Tuning a nanobody against the RNA methyltransferase RsmD

The chemical problem at this site is how to grip a surface that mixes very small side chains with long, charged ones. Loops rich in glycine, alanine and proline offer exposed backbone and modest nonpolar patches, with arginines and glutamates close by. A binder has to repay the cost of removing water from the polar groups while still fitting against the rest. The target is the 16S rRNA (guanine(966)-N(2))-methyltransferase RsmD from Actinomycetota, and the binder is a 113-residue nanobody.

Target sequence: MRIVAGRFGGRRLVAPPGRATRPTSDRVREALFSILGPLDGERVLDLFAGSGALGLEALSRGAASATLVERAPGALRALRANVEALGAPAEVVAADARSFLRSAREQGAEYDLVFLDPPYRAASGLGRDLELEPVLAAGARVVAESDRRSPLDLSLPVTDERRYGDTLIRIHTLP

Starting nanobody: QVQLQESGGGLVQPGGSLRLSCAASGTISNIKIMGWYRQAPGKERELVASISSKGYTNYAESVEGRFTISRDNVKNTLYLQMNSLKPEDTAMYYCRDILFRSWGQGTQVTVSS

Every structure and binding outcome here is a computational estimate, and none has been measured. Residues are numbered sequentially along each chain, not by an antibody scheme.

In the starting model, the nanobody's CDR1 lies against target Ser65, Ala90 and Glu91. CDR2 covers target Arg7 and the loops around Ala64 and Pro89, while CDR3 reaches Arg43, Glu110 and Tyr111. All substitutions are in the nanobody, and each trial is compared with the parent sequence, meaning the best design so far.

Trial 1. Tyr56→Pro in CDR2 is predicted to bind more weakly. The tyrosine rests on target Gly87 and Ala88, where the lack of bulky side chains lets a flat ring approach the backbone. With proline, the model finds no reliable binding arrangement. Proline removes the aromatic surface and restricts the loop's backbone, and either could be responsible.

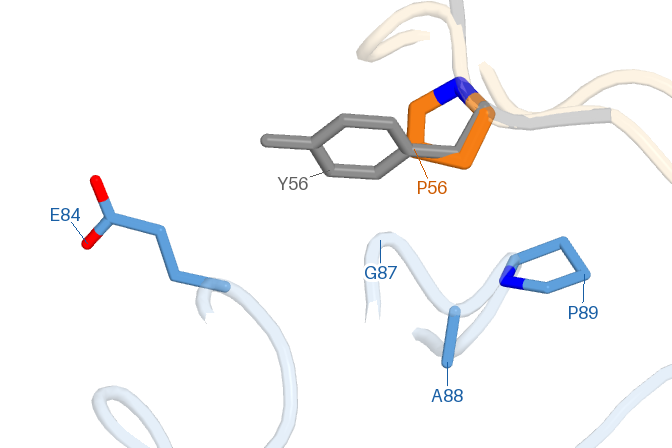
Tyr56→Pro beside target Glu84, Gly87, Ala88 and Pro89, with the old side chain in gray, the new one in orange and target residues in blue. In every panel, a dashed line is a polar contact in that particular model; a bond that most other predictions lack is treated as absent in the text.

Trial 2. Ser50→Thr in CDR2 with Ile98→Met in CDR3 scores about level with the parent sequence. Threonine keeps serine's hydrogen bond to the backbone of target Ala64. Methionine lies against target Arg43 as isoleucine does, but trades Ala64 for Ser65. These look like equivalent exchanges, and neither is kept.

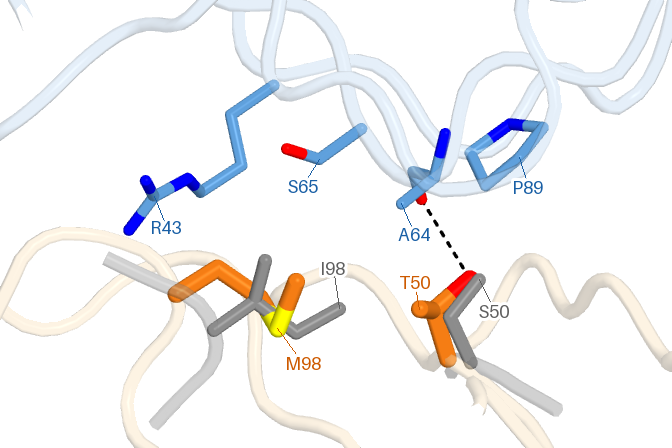
Ser50→Thr and Ile98→Met with target Arg43, Ala64, Ser65 and Pro89.

Trial 3. With Tyr56→Phe and Arg101→Leu, the modelled interface deteriorates. In the parent sequence, Arg101 of CDR3 forms a salt bridge with target Glu110 and a hydrogen bond to the backbone of Pro134. Leucine can do neither, and phenylalanine keeps the ring at 56 but lacks its hydroxyl. The variant cannot be placed with confidence. The lost charge is the more obvious suspect, though the pair does not isolate it.

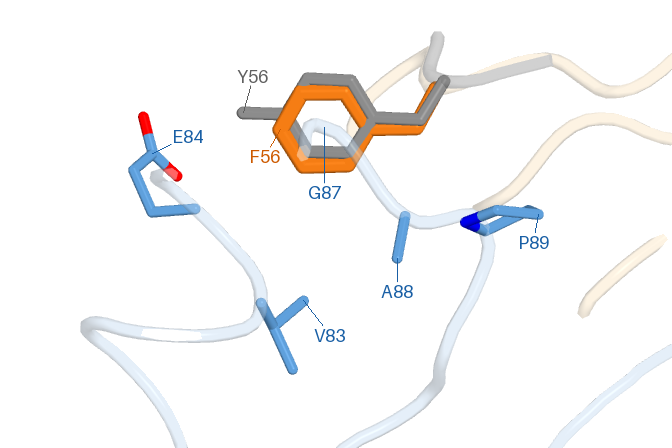
Tyr56→Phe near target Val83, Glu84, Gly87, Ala88 and Pro89.

Trial 4. Lys32→Thr in CDR1 plus Asn58→Gln in CDR2 is predicted to bind more tightly, and becomes the parent sequence. Thr32 only grazes target Glu91, which the lysine lies against. Gln58 retains the hydrogen bond to the Ala63 backbone and the contact with Pro89, but in this model loses the bond to Arg7. Elsewhere, nanobody Ser29 gains a hydrogen bond to target Gln107, and Ile31 meets the target's Phe100. A resettling of CDR1 may therefore contribute, but neither substitution can be credited alone.

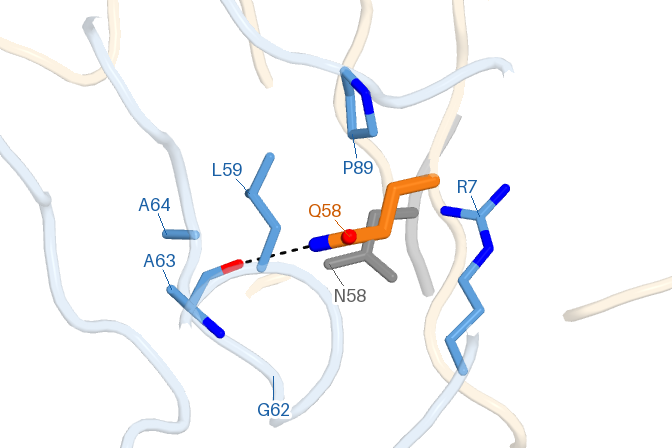
Asn58→Gln among target Arg7, Leu59, Gly62, Ala63, Ala64 and Pro89.

Trial 5. Ser50→Thr, now on its own, scores above the parent sequence and is carried forward. In these models both serine and threonine make only glancing contact with target Ala64 and Pro89, and the recently gained contacts of nanobody Ser29 and Ile31 disappear. The contacts do not explain this gain.

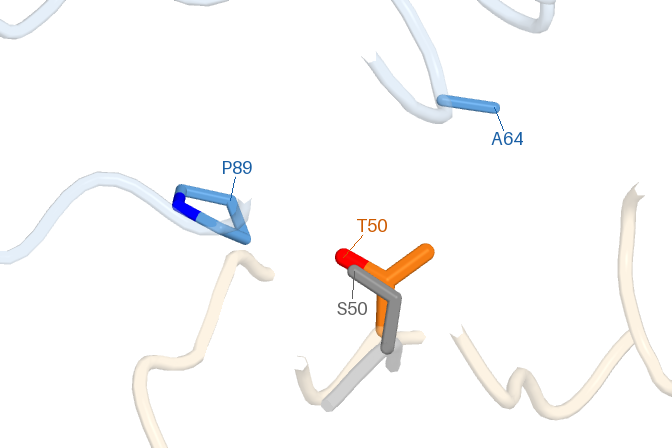
Ser50→Thr next to target Ala64 and Pro89.

Trial 6. Thr32→Glu together with Arg101→His is far less likely to bind, by the model. Thr32 sits at the edge of target Glu91, so a glutamate there would bring like charges together. Histidine is shorter than arginine and mostly neutral, a poor replacement in the salt bridge to target Glu110. No dependable complex emerges, and both changes plausibly work against these acidic residues.

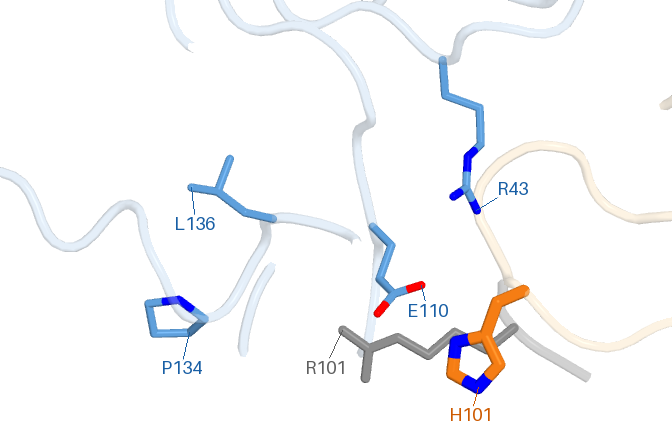
Arg101→His with target Arg43, Glu110, Pro134 and Leu136.

Trial 7. The modelled interface improves with Thr32→Lys and Ile33→Ala, and both CDR1 substitutions enter the parent sequence. The restored lysine only brushes target Glu91, although its charge is complementary. Ile33 contacts target Ser65, Ala90 and Glu91, whereas alanine keeps just Glu91. Nanobody Ile98 also loses target Ala64, and nanobody Phe100 loses Gly108. Since contacts shrink, the benefit may come from better electrostatics or from less bulk against the target's strands.

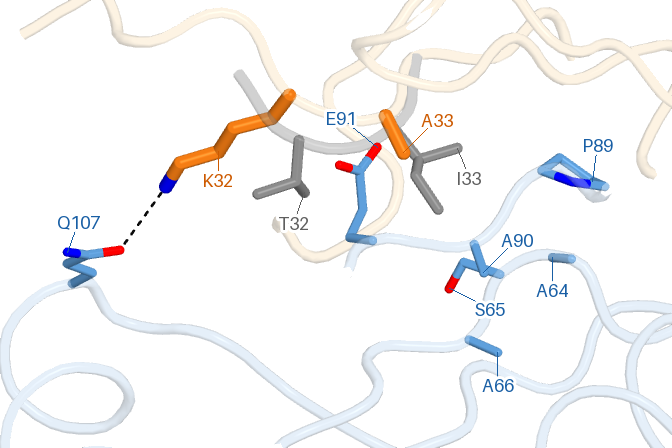
Thr32→Lys and Ile33→Ala facing target Ser65, Ala90, Glu91 and Gln107.

Trial 8. Leu99→Arg with Phe100→Gln, both in CDR3, is far inferior by the score. Leu99 nestles against target Arg43, Ala109 and Tyr111, and its backbone hydrogen-bonds to that of Glu110. Nanobody Phe100 has only a light touch on target Arg43 and Gln107. The variant has no trustworthy pose. A likely cause is the positive charge placed beside Arg43 where a nonpolar group fits, although losing the phenyl ring may also matter.

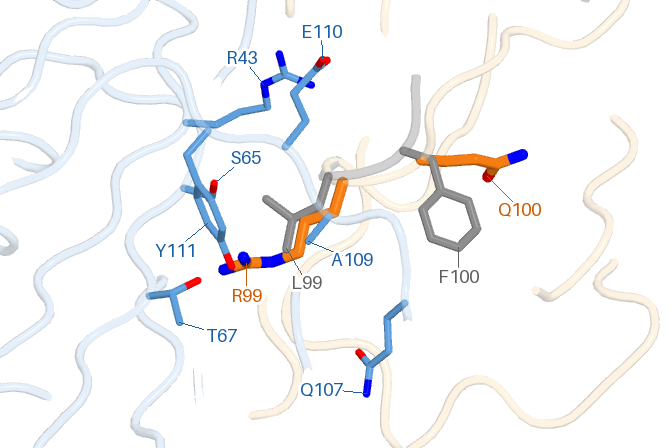
Leu99→Arg and Phe100→Gln, laid onto the parent's pose, near target Arg43, Gln107, Ala109, Glu110 and Tyr111.

Trial 9. Ser52→Trp in CDR2 is predicted to bind much more weakly. The small serine sits directly against target Pro89, and with tryptophan the model cannot settle on a complex. Aromatic rings often stack well on proline, but there is probably no room for one here.

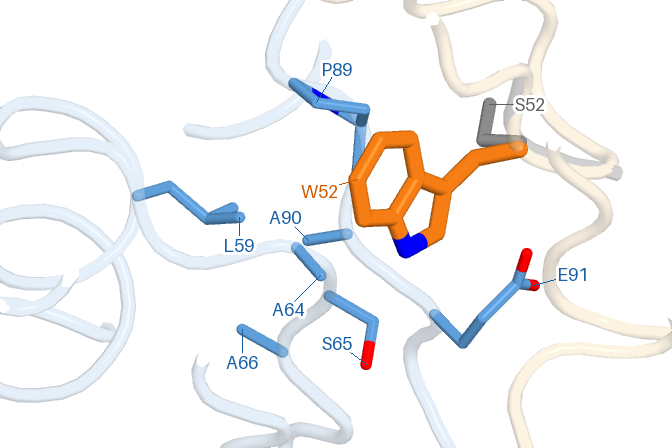
Ser52→Trp, laid onto the parent's pose, among target Ala64, Ser65, Pro89, Ala90 and Glu91.

Trial 10. Ser53→Val in CDR2 combined with Leu99→Phe scores far below the parent sequence. Ser53 hydrogen-bonds to target Glu91 through both its backbone and its side chain, while valine is left with only a faint contact. Phe99 keeps the backbone bond to target Glu110 and lies against Arg43, Ser65, Ala66 and Tyr111. Nanobody Thr50 gains a bond to the Ala64 backbone, and nanobody Phe100 meets target Gly108. As CDR3 stays well engaged, the loss of polar partners for Glu91 is the likelier cause.

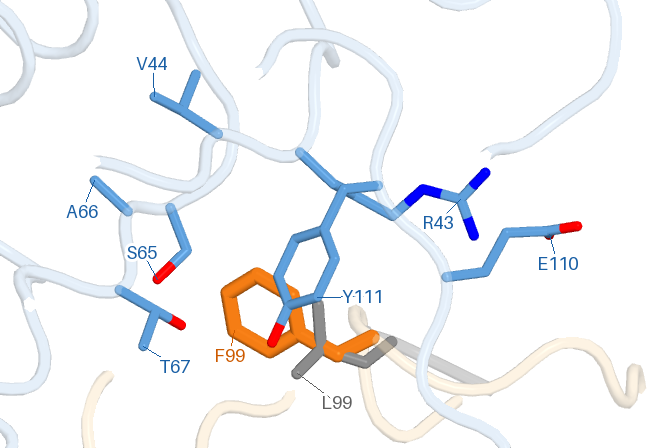
Leu99→Phe with target Arg43, Ser65, Ala66, Glu110 and Tyr111.

Trial 11. With Phe100→Tyr and Arg101→Leu, the modelled interface deteriorates sharply. Tyrosine adds a hydroxyl to a ring that is only marginally in contact with the target, while leucine removes the salt bridge to target Glu110. No convincing pose remains. Every replacement of Arg101 so far has fared poorly, which suggests its charge matters, though each comes with a second substitution.

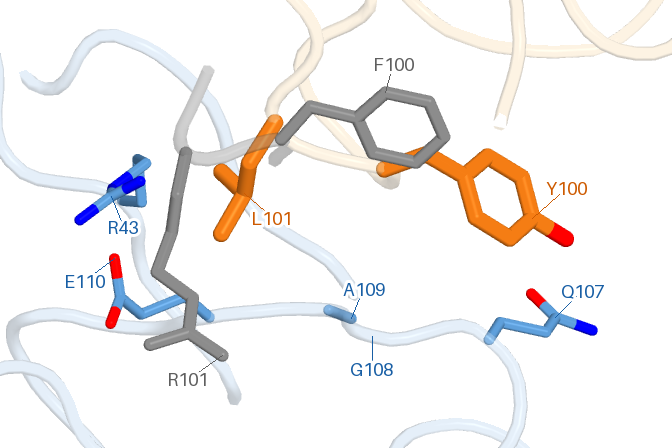
Phe100→Tyr and Arg101→Leu, laid onto the parent's pose, beside target Arg43, Gln107, Gly108 and Glu110.

Trial 12. Leu99→Ala alone makes the nanobody much less likely to bind, by the model. Alanine could in principle keep the backbone bond to target Glu110, but it cannot fill the space that leucine occupies between Arg43, Ala109 and Tyr111. The variant has no reliable placement, which points to the nonpolar bulk at 99 as an anchor.

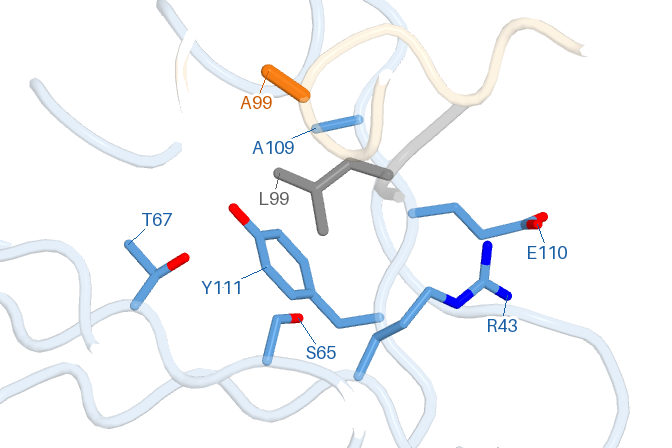
Leu99→Ala, laid onto the parent's pose, near target Arg43, Ala109, Glu110 and Tyr111.

Trial 13. Gln58→Arg is far inferior by the score. In the current parent sequence, the glutamine hydrogen-bonds to target Arg7 and to the backbones of Leu59 and Ala63, and rests on Pro89. An amide can both donate and accept hydrogen bonds. Arginine's side chain only donates, is longer and would put a positive charge next to Arg7, which may be why the pose becomes uncertain.

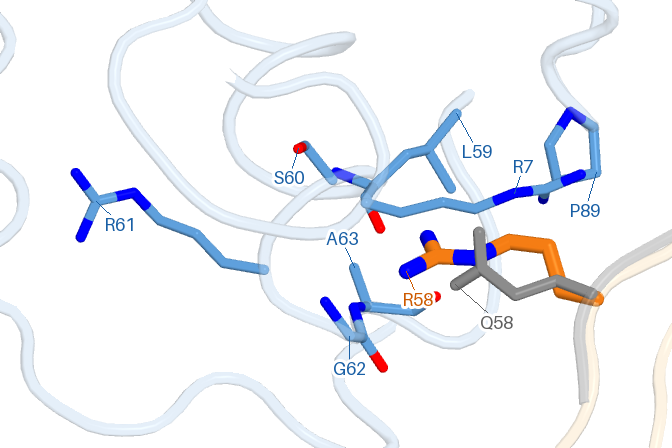
Gln58→Arg, laid onto the parent's pose, among target Arg7, Leu59, Gly62, Ala63 and Pro89.

Trial 14. Ser52→Met with Tyr56→Phe is predicted to bind far more weakly. Both original residues touch target Pro89, and Tyr56 also covers Gly87 and Ala88. The variant yields no well-defined complex. Crowding at 52 would agree with the tryptophan result, but Tyr56→Phe also appears in trial 3, so a role for the tyrosine hydroxyl cannot be excluded.

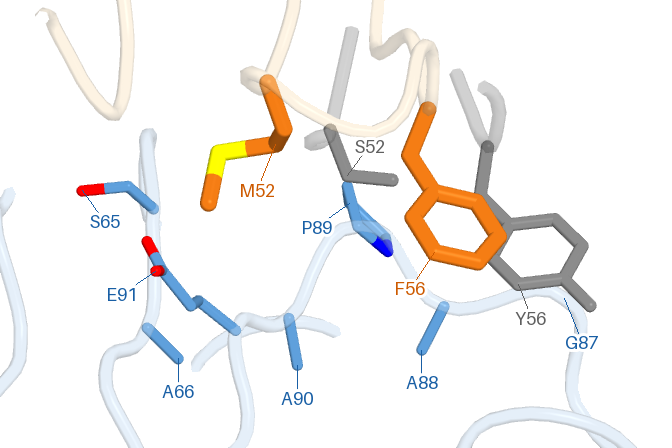
Ser52→Met and Tyr56→Phe along target Gly87, Ala88, Pro89, Ala90 and Glu91.

Trial 15. Thr50→Ser with Leu99→Phe is superior by the score, and both are adopted. Thr50 simply rests on target Ala64, whereas serine hydrogen-bonds to its backbone. Phe99 exchanges leucine's contact with Ala109 for Ser65, keeping Arg43, Tyr111 and the backbone bond to Glu110. An aromatic ring should suit a site bordered by arginine and tyrosine. Nanobody Tyr56 also gains target Glu84, and Gln58 shifts from Pro89 to Gly62. The credit cannot be divided, but Phe99 is evidently tolerated, which strengthens the case against Ser53→Val in trial 10.

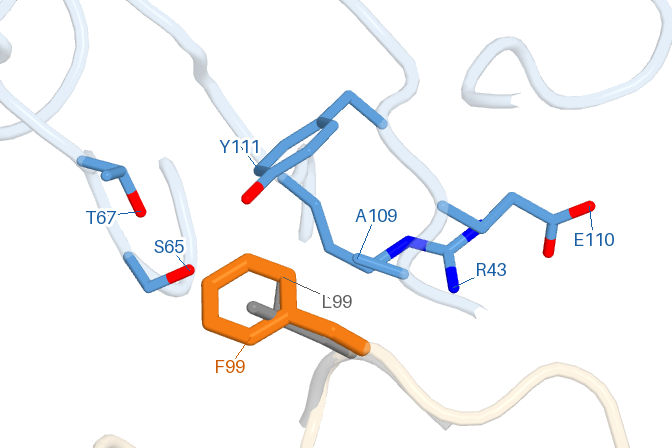
Leu99→Phe against target Arg43, Ser65, Ala109, Glu110 and Tyr111.

Trial 16. Ala33→Val scores below the parent sequence. Valine presses on target Ser65 and Glu91, which alanine only skims, yet nanobody Phe99 loses its backbone bond to target Glu110. Extra bulk in CDR1 may nudge CDR3 out of position, a reading consistent with the gain in trial 7, where isoleucine is trimmed away.

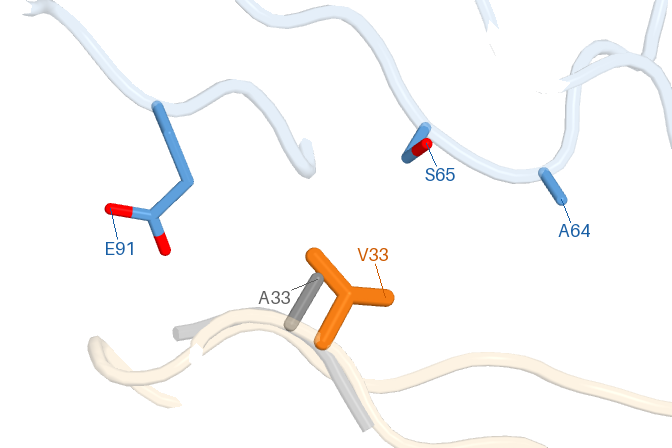
Ala33→Val beside target Ala64, Ser65 and Glu91.

The best design overall is the one from trial 15. It differs from the start by Ile33→Ala, Asn58→Gln and Leu99→Phe, since positions 32 and 50 return to their original residues. It scores far above the starting nanobody, and its interface is predicted with confidence.

Final nanobody: QVQLQESGGGLVQPGGSLRLSCAASGTISNIKAMGWYRQAPGKERELVASISSKGYTQYAESVEGRFTISRDNVKNTLYLQMNSLKPEDTAMYYCRDIFFRSWGQGTQVTVSS

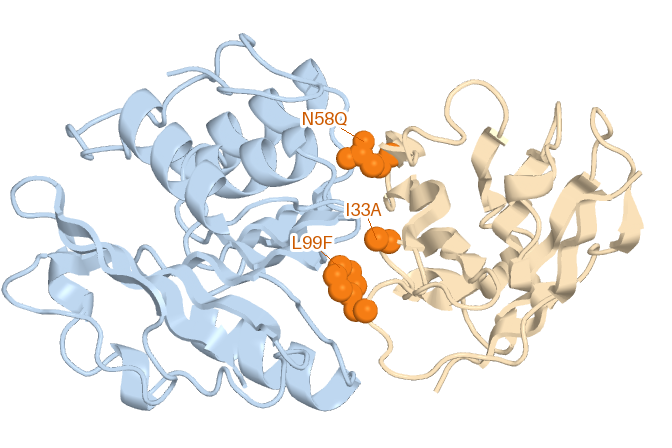
The whole final complex, with the target in pale blue, the nanobody in pale orange and the side chains that differ from the start as orange spheres.

For this target, the predictions favor a CDR3 anchored by a large nonpolar residue at 99, leucine or phenylalanine, between target Arg43 and Tyr111, with its backbone paired to Glu110. They also favor keeping Arg101 as the salt-bridge partner of Glu110. In CDR2, they favor a neutral amide at 58 facing target Arg7 and the nearby backbone, tyrosine at 56 over the Gly87 to Pro89 loop, a small serine at 52 against Pro89, and serine at 53 to bond with Glu91. Position 50 accepts serine or threonine, depending on context. In CDR1, the favored pairing is Lys32 near target Glu91 with a small alanine at 33.

The predictions argue most directly against bulk at 52 or 33, proline at 56, arginine at 58 and a small side chain at 99. Less certainly, because these changes come in pairs, they disfavor an acid at 32, a nonpolar residue at 53, a positive charge at 99 and loss of the charge at 101.